Client: Which surface of the target does this antibody Fv cover?

Consultant: A stretch of beta strands, with neighboring helices and a loop, on MLP-like protein 328 (MLP328) from Arabidopsis thaliana. Every structure and binding verdict here is computed rather than measured.

Client: The target sequence is: MATSGTYVTEVPLKGSAEKHYKRWRSENHLFPDAIGHHIQGVTIHDGEWDSHGAIKIWNYTCDGKPEVFKERREIDDENMAVTFRGLEGHVMEQLKVYDVIFQFIQKSPDDIICKITMIWEKQNDDMPEPSNYMKFVKSLAADMDDHVLKA

The starting Fv is: VH: EVQLVQSGAEVKKPGSSVKVSCKASGGTFSSYAIGWVRQAPGQGLEWMGGIIPIFGTADYAQKFQGRVTITADESTTTAYMELSGLTSDDTAVYYCAREGDYWYGMDVWGQGTTVTVSS VL: EIVLTQSPDFQSVTPKEKVTITCRASQSIGSSLHWYQQKPDQPPKLLIKYASQSFSGVPSRFSGSGSGTDFTLTINGLEAEDAGTYYCHQSRSLPYTFGPGTKVDIK

Co-folded model of the target and the binder:
Amino acid sequence: MATSGTYVTEVPLKGSAEKHYKRWRSENHLFPDAIGHHIQGVTIHDGEWDSHGAIKIWNYTCDGKPEVFKERREIDDENMAVTFRGLEGHVMEQLKVYDVIFQFIQKSPDDIICKITMIWEKQNDDMPEPSNYMKFVKSLAADMDDHVLKA
Amino acid sequence: EVQLVQSGAEVKKPGSSVKVSCKASGGTFSSYAIGWVRQAPGQGLEWMGGIIPIFGTADYAQKFQGRVTITADESTTTAYMELSGLTSDDTAVYYCAREGDYWYGMDVWGQGTTVTVSS
Amino acid sequence: EIVLTQSPDFQSVTPKEKVTITCRASQSIGSSLHWYQQKPDQPPKLLIKYASQSFSGVPSRFSGSGSGTDFTLTINGLEAEDAGTYYCHQSRSLPYTFGPGTKVDIK
């Protein structure tokens, strides 16, 4: 039984990798309007909105339950990747490590992949693996697809 | 249905402290922010700070940093705001309010607690 | 910190007429702006959340619009019970801030 691990998945999206990356990197304020049944709010807690090392608080609904999550982000413009490092929240009661990397990769002029990597460690052996959170973040990427301008 | 009930009115001398309670009932407590907003007579609304109970730490407006302490007790579903070093300028109605879906505004408000600071 | 301004400071309006209140943010807040009504000696009540979404039980004459830095609350057909003070509030960035308020009276 694994107490830590890494989940990796790919979500096929349409349009421009750069525009999808911009949404996740810099335009989190658009999430409640676009996918409000998942994400109800995003607030900057510390740092600048677009900056590497900024801390943001997310209000979201996962499996019908309202939850809150505080993350420090790492921005990698060269690879069009943003990492959300878990600091506090409901997920951190289950996990002591919870880091989620969203990377956007252009495959052809109109086809991209969002590669989602989730690095996790349980608080203890009795906690479940975070498959529900992986399902949740996959749905965020998939549902945001329709709300990013195609180019 | 979520309700917020605050402690009663207080009359305080300058230099003292006041601690106002805000009891939540009906609904989830741990994930929703409880904010504290004051209103001096004839004036507008002023956000003092807030807490998300599961985090256990509060955020404060800079004006109140160092004078205000906001806490939450999940076992009693009660939030508290303590303001120290009171002056006559602190005479106001103090509200607690809950954010509904955290970022969608303050959907539930307490009845208000009048604090009067006079010598 | 994000400064919110409101215009006008005060309106005296004939019943059944349209009221328009504006709120301007010192920097973009997306749609993270909310509107409250406060009547004398009462706590504020949420009217419009997230720029344009009516809160439960709010009469249809109230509507909100805008995004970014410029936002509007509209009361289309003012009624006597609408007299009071209206505040905008941003939740994009801590610390949260309120606008200074717009008082609406009935002529």

Consultant: Numbering runs sequentially along each chain, without an antibody scheme. Binder residues carry VH or VL; all others are the target's.

Client: The first trial is VL S32Y/S93R. The starting design, our parent until something beats it, has no reliable pose to read contacts from. Would the variant bind less well?

Consultant: No, it is predicted to do equally poorly. It has no dependable pose either, so the parent stays.

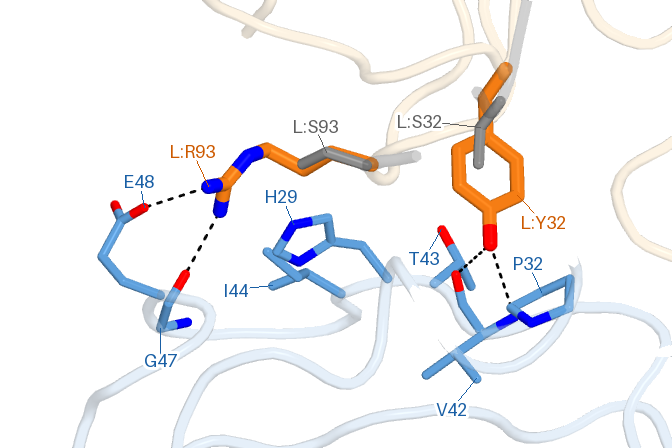
VL S32Y/S93R near target His29, Val42, Ile44 and Glu48, with old side chains gray, new ones orange and target residues blue. Throughout, dashed lines are the polar contacts of just the one model drawn; the text follows the consensus of the predictions, so the two can differ.

Client: Would VH F55W with VL R92S, both without known contacts, make the binder better?

Consultant: Probably not; it looks just as poor. A larger CDR-H2 ring and a smaller CDR-L3 side chain leave the placement unresolved.

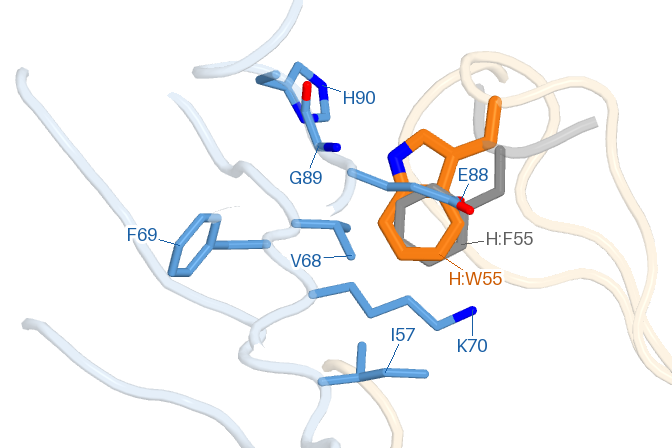
VH F55W beside target Ile57, Val68 and Lys70.

Client: Still without contacts to go on, I claim that VH I54F with VL R92S binds about as well as the parent. True or false?

Consultant: True, by prediction. No trustworthy pose emerges to explain it, and neither change is kept.

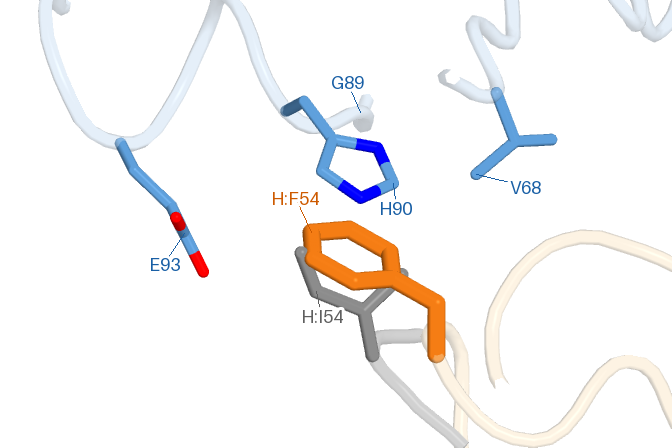
VH I54F beside target Val68, His90 and Glu93.

Client: From the same unplaced parent, does VH G35S with VL R92S weaken binding?

Consultant: No, it greatly strengthens predicted binding, and this becomes the parent. VL Ser92 makes a backbone-to-backbone hydrogen bond with Ile44, while VH Ser35 has no lasting contact. Removing the long arginine may let CDR-L3 reach the strand, but that change failed to rescue two earlier variants, so the credit belongs to the pair.

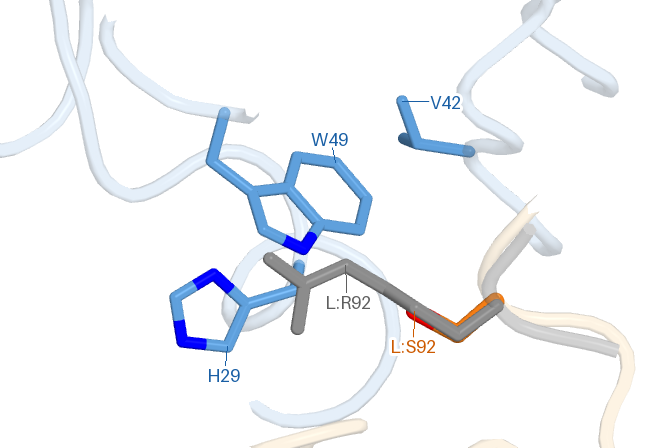
VL R92S near target His29, Val42 and Trp49.

Client: In what direction, if any, would VH S35G/G50W with VL S32Y move binding? None of the old residues steadily touches the target.

Consultant: Predicted binding stays put, as does the parent. VH Trp50 meets Ile57, and VL Tyr32 lies against His29, hydrogen-bonding to its backbone and that of Val42. Bonds to Thr43 appear too, while VL Tyr50 leaves Pro32. Added contacts need not bring a net gain.

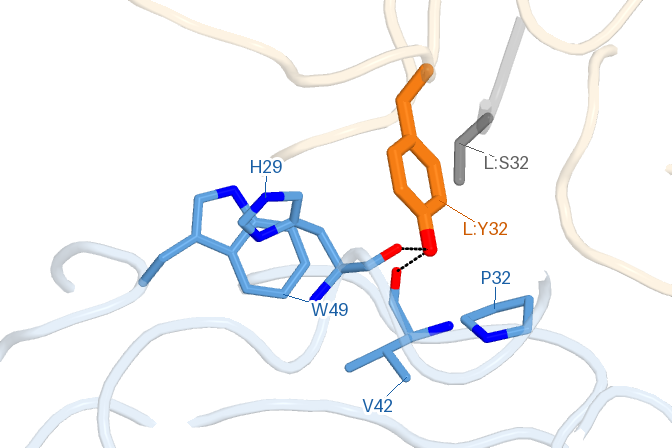
VL S32Y near target His29, Pro32 and Val42.

Client: Tell me plainly whether VH S35G/D101Y helps or harms. Neither old residue holds a contact.

Consultant: It harms predicted binding and is dropped. VH Tyr101 reaches Pro66, which doesn't explain the loss; perhaps the aspartate supports the shape of CDR-H3.

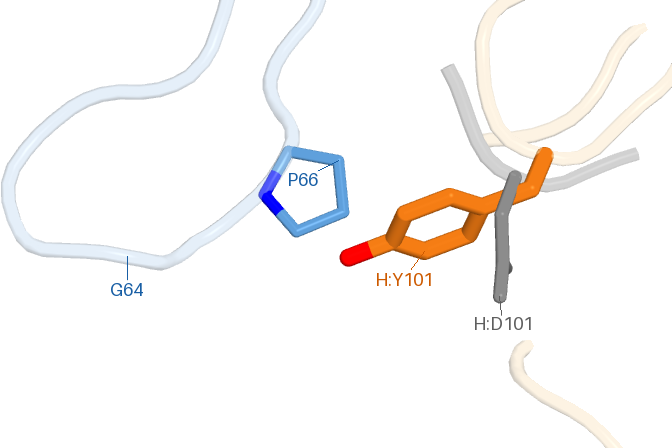
VH D101Y near target Gly64 and Pro66.

Client: Take VH S35G with VL S92Y, where only the VL serine has a contact, its bond to Ile44. Would this bind less well than the parent?

Consultant: Yes, far less well in the model, and the pose becomes unreliable. Since VH S35G also occurs in a variant that holds level, I suspect VL position 92: tyrosine, like arginine, may be too bulky for close backbone pairing.

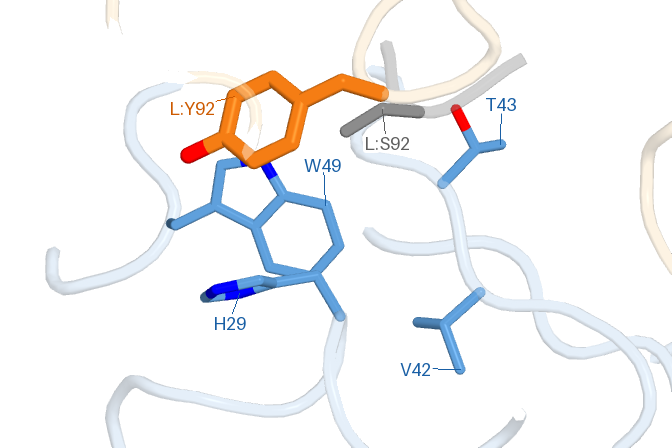
VL S92Y near target His29, Thr43 and Trp49.

Client: Would VH S35G/F55Y improve the binder? VH Ser35 has no steady partner, but VH Phe55 nestles among Ile57, Val68, Lys70, Glu88 and Gly89.

Consultant: Probably not; it looks far worse, with no credible pose. The added hydroxyl may be hard to bury in a snug site that suits phenylalanine, though that change isn't isolated. The parent stands.

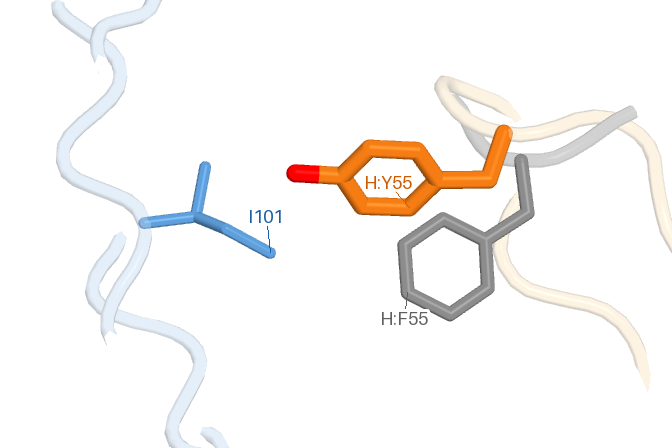
VH F55Y with target Ile101, the old binder laid onto the new pose.

Client: VH S35G/I54M replaces that same serine and an isoleucine resting on His90 and Glu93. Variant and parent bind about equally: true or false?

Consultant: False; the variant is predicted to bind better and becomes the parent. VH Met54 keeps both contacts and adds Val68 and Gly89, although VH Phe55 gives up Gly89. VH Gly35 makes no steady contact. Methionine's flexible chain plausibly spans strand and helix more easily here.

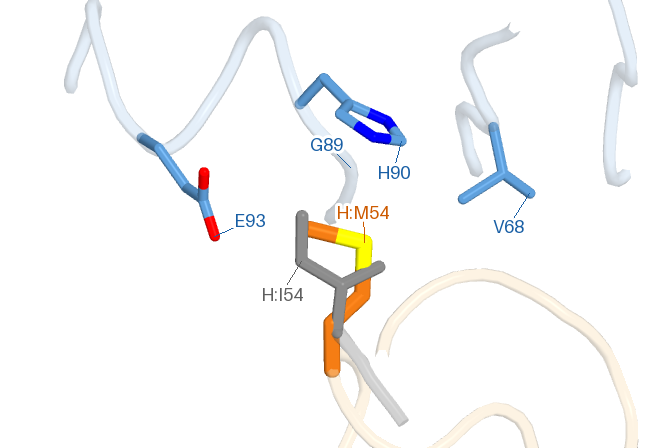
VH I54M among target Val68, Gly89, His90 and Glu93.

Client: Does VH M54I/G105A weaken binding? VH Met54 has the contacts you just gave, and VH Gly105 has none that persist.

Consultant: Yes, it is expected to. VH Ile54 reaches only His90 and Glu93, and VH Ala105 stays out of contact, though VH Tyr104 gains Asn59. Either the shorter reach or a less flexible CDR-H3 could be responsible.

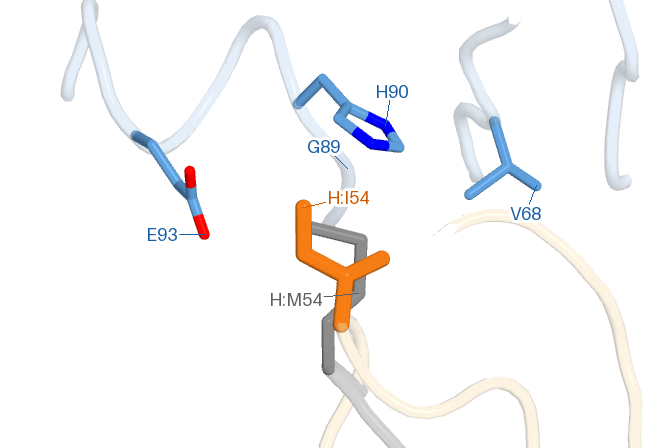
VH M54I among target Val68, Gly89, His90 and Glu93.

Client: Which way would VH M54I/Y104F move binding? It replaces the same methionine and a tyrosine lying against Gln40.

Consultant: Sharply downward, in the prediction, so the parent stays. VH Ile54 again lacks Val68 and Gly89, and VH Phe104 sits against Thr43 and Asn59 instead of Gln40. The steeper fall than in the previous trial suggests that the hydroxyl matters on this polar patch.

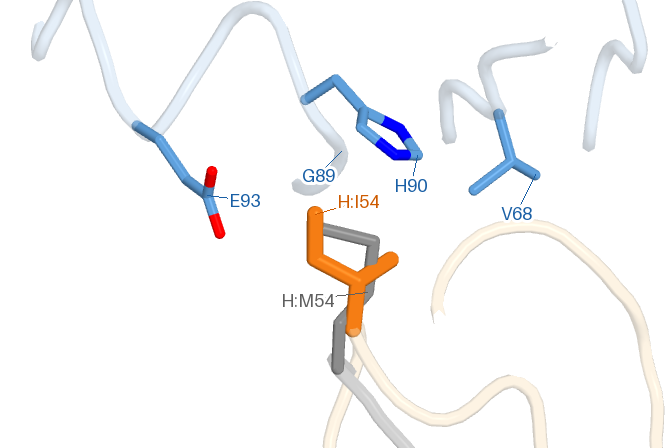
VH M54I with target Val68, Gly89, His90 and Glu93.

Client: Plainly, does VH S30R/W103F help or harm? VH Ser30 has no stable contact, and VH Trp103 covers Asn59 and Val68.

Consultant: It helps modelled binding, and both changes carry forward. VH Arg30 forms a salt bridge with Glu93, while VH Phe103 only grazes Gln40. The new charge pair is a likely contributor, but shedding tryptophan's bulk may matter too.

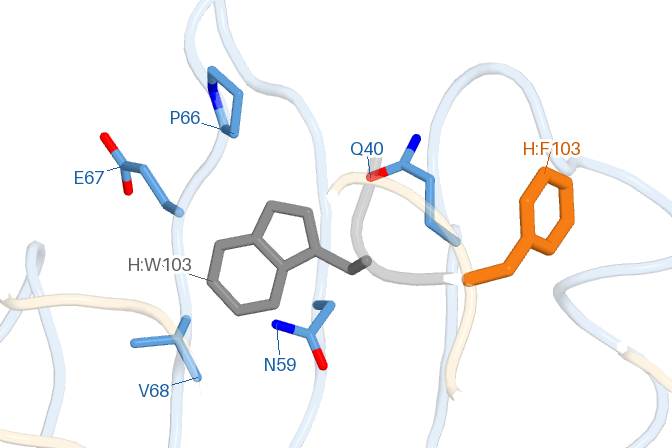
VH W103F near target Gln40, Asn59 and Val68.

Client: Consider VH G50W/M54I/E99Y with VL S32Y/S93R. VH Gly50 and VH Glu99 lack steady contacts, and VH Met54 touches Gly89, His90 and Glu93. VL Ser32 brushes Val42, and VL Ser93 rests on Ile44. Would the variant bind less well?

Consultant: No, it is predicted to bind slightly better, and becomes the parent. VL Arg93 keeps Ile44, bonds to the Gly47 backbone and forms a salt bridge with Glu48. VL Tyr32 bonds to the His29 and Val42 backbones. VH Ile54 retains methionine's contacts this time, VH Trp50 skims Ile57, and VH Tyr99 finds no partner. Meanwhile VL Ser31 loses its bond to Asp33 and VL Tyr50 leaves Pro32, which may offset the gains. No single change can take the credit.

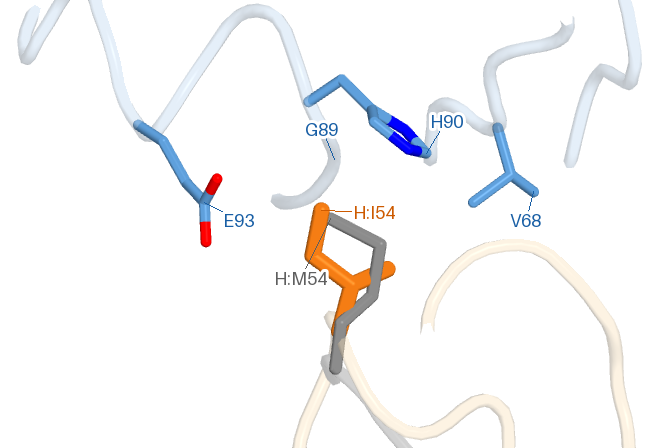
VH M54I beside target Val68, Gly89, His90 and Glu93.

Client: VH Phe103 now lies against Ile57, Trp58 and Asn59. Would VH F103K make the binder better?

Consultant: Probably not; it looks unchanged and isn't kept. VH Lys103 still touches Ile57 and Asn59, and its backbone bonds to Asn59. Its long aliphatic stem may stand in for the ring, so an aromatic seems unnecessary here.

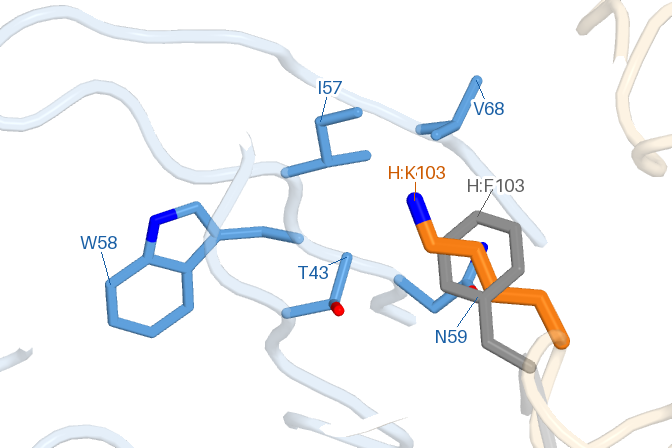
VH F103K near target Ile57, Trp58 and Asn59.

Client: VH F103R with VL G30Y replaces that same ring and a glycine with no regular contact. I claim it binds about as well as the parent. True or false?

Consultant: False; computed binding is better, and this is the new parent. VH Arg103 lies against Pro32, and VL Tyr30 against His29 and Trp49, while VH Tyr104 stops packing against Gln40. A ring in place of glycine plausibly suits those aromatic neighbors, though the two changes aren't separated.

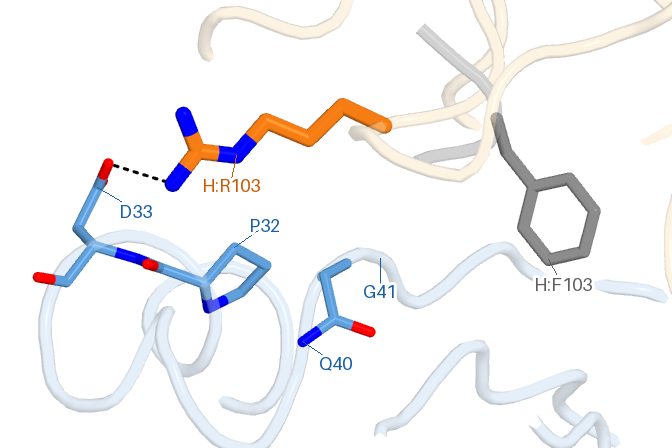
VH F103R near target Pro32, Asp33 and Gln40, the old binder laid onto the new pose.

Client: Does VH S31T with VL S31R weaken binding? The VH serine hydrogen-bonds to His90; the VL serine has no steady partner.

Consultant: No, predicted binding looks unaffected, and the parent stays. VH Thr31 keeps the bond and presses against Glu67 and His90. VL Arg31 forms a salt bridge with Asp33, and VH Tyr104 gains bonds to Asn59 and the Ile57 backbone. These contacts don't explain the lack of improvement.

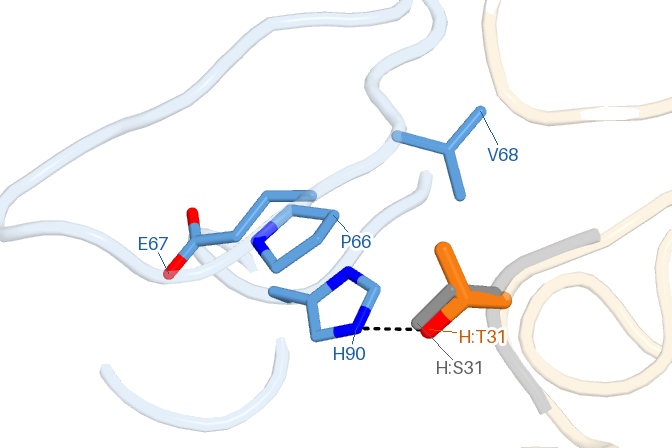
VH S31T near target Pro66, Glu67 and His90.

Client: In what direction would VH I54L with VL L94H move binding? VH Ile54 touches His90 and Glu93; VL Leu94 pairs backbones with Ile44 and leans on His45.

Consultant: Far downward, by prediction. VH Leu54 adds Gly89 and VL His94 keeps the old contacts, but VH Ile52 loses Ile57 and VH Phe55 loses Phe69. Leucine's different branching might unsettle CDR-H2, or polar histidine might sit poorly against His45. The contacts don't decide between them.

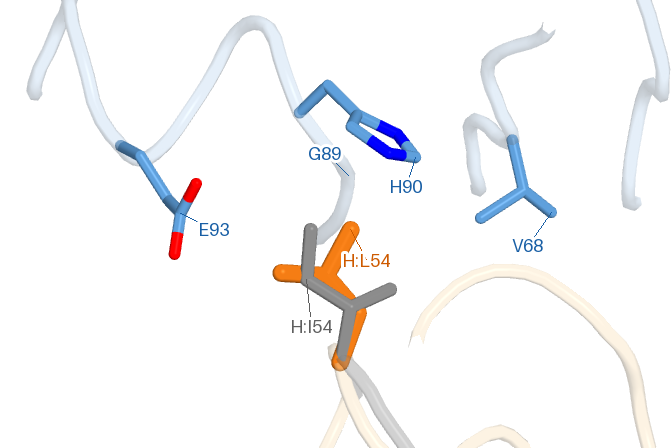
VH I54L among target Val68, Gly89, His90 and Glu93.

Client: Tell me whether VH S31T with VL S31K helps or harms. Again, only the VH serine has a contact, its bond to His90.

Consultant: It helps slightly in the prediction, and both changes are kept. VH Thr31 holds that bond and touches Pro66, Glu67 and His90, while VL Lys31 forms a salt bridge with Asp33. VH Tyr104 gains a bond to Asn59, and VL Tyr30 trades Trp49 for Leu30. Only lysine distinguishes this from the VL Arg31 variant, so its smaller charged tip may fit a little better.

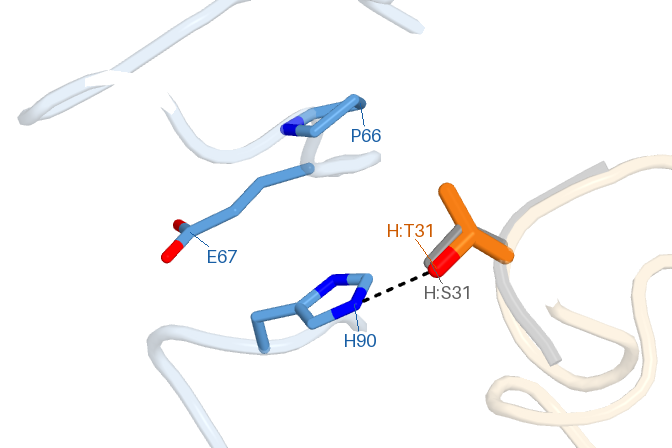
VH S31T beside target Pro66, Glu67 and His90.

Client: Which design is best overall?

Consultant: That last one, with a confidently modelled interface and far better predicted binding than the start. It carries VH S30R/S31T/G50W/E99Y/W103R and VL G30Y/S31K/S32Y/R92S/S93R.

Its sequence is: VH: EVQLVQSGAEVKKPGSSVKVSCKASGGTFRTYAIGWVRQAPGQGLEWMGWIIPIFGTADYAQKFQGRVTITADESTTTAYMELSGLTSDDTAVYYCARYGDYRYGMDVWGQGTTVTVSS VL: EIVLTQSPDFQSVTPKEKVTITCRASQSIYKYLHWYQQKPDQPPKLLIKYASQSFSGVPSRFSGSGSGTDFTLTINGLEAEDAGTYYCHQSSRLPYTFGPGTKVDIK

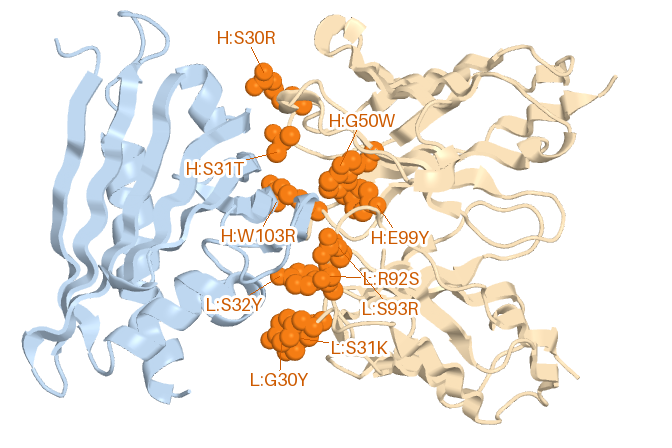
The whole final complex, with the target pale blue, the binder pale orange and side chains that differ from the start as orange spheres.

Client: So what does this target want from a binder?

Consultant: The predictions favor CDR-L3 lying along Thr43 and Ile44, with small VL Ser92 and nonpolar VL Leu94 supplying backbone bonds. They favor a hydrophobic CDR-H2, with VH Ile52 and VH Phe55 over Ile57 and Val68, and isoleucine or methionine at VH 54, depending on context. VH Thr31 meets His90, VH Tyr104 bonds to Asn59 and the Ile57 backbone, and tyrosines at VL 30 and 32 cover His29. Positive side chains answer the acidic ones: VH Arg30 with Glu93, VL Lys31 with Asp33, and VL Arg93 with Glu48.

They disfavor bulk at VL 92, tyrosine at VH 55 or 101, losing the hydroxyl at VH 104, and VH Leu54 together with VL His94. These lessons come from combined changes, so each is an inference, and extra contacts alone don't ensure better predicted binding.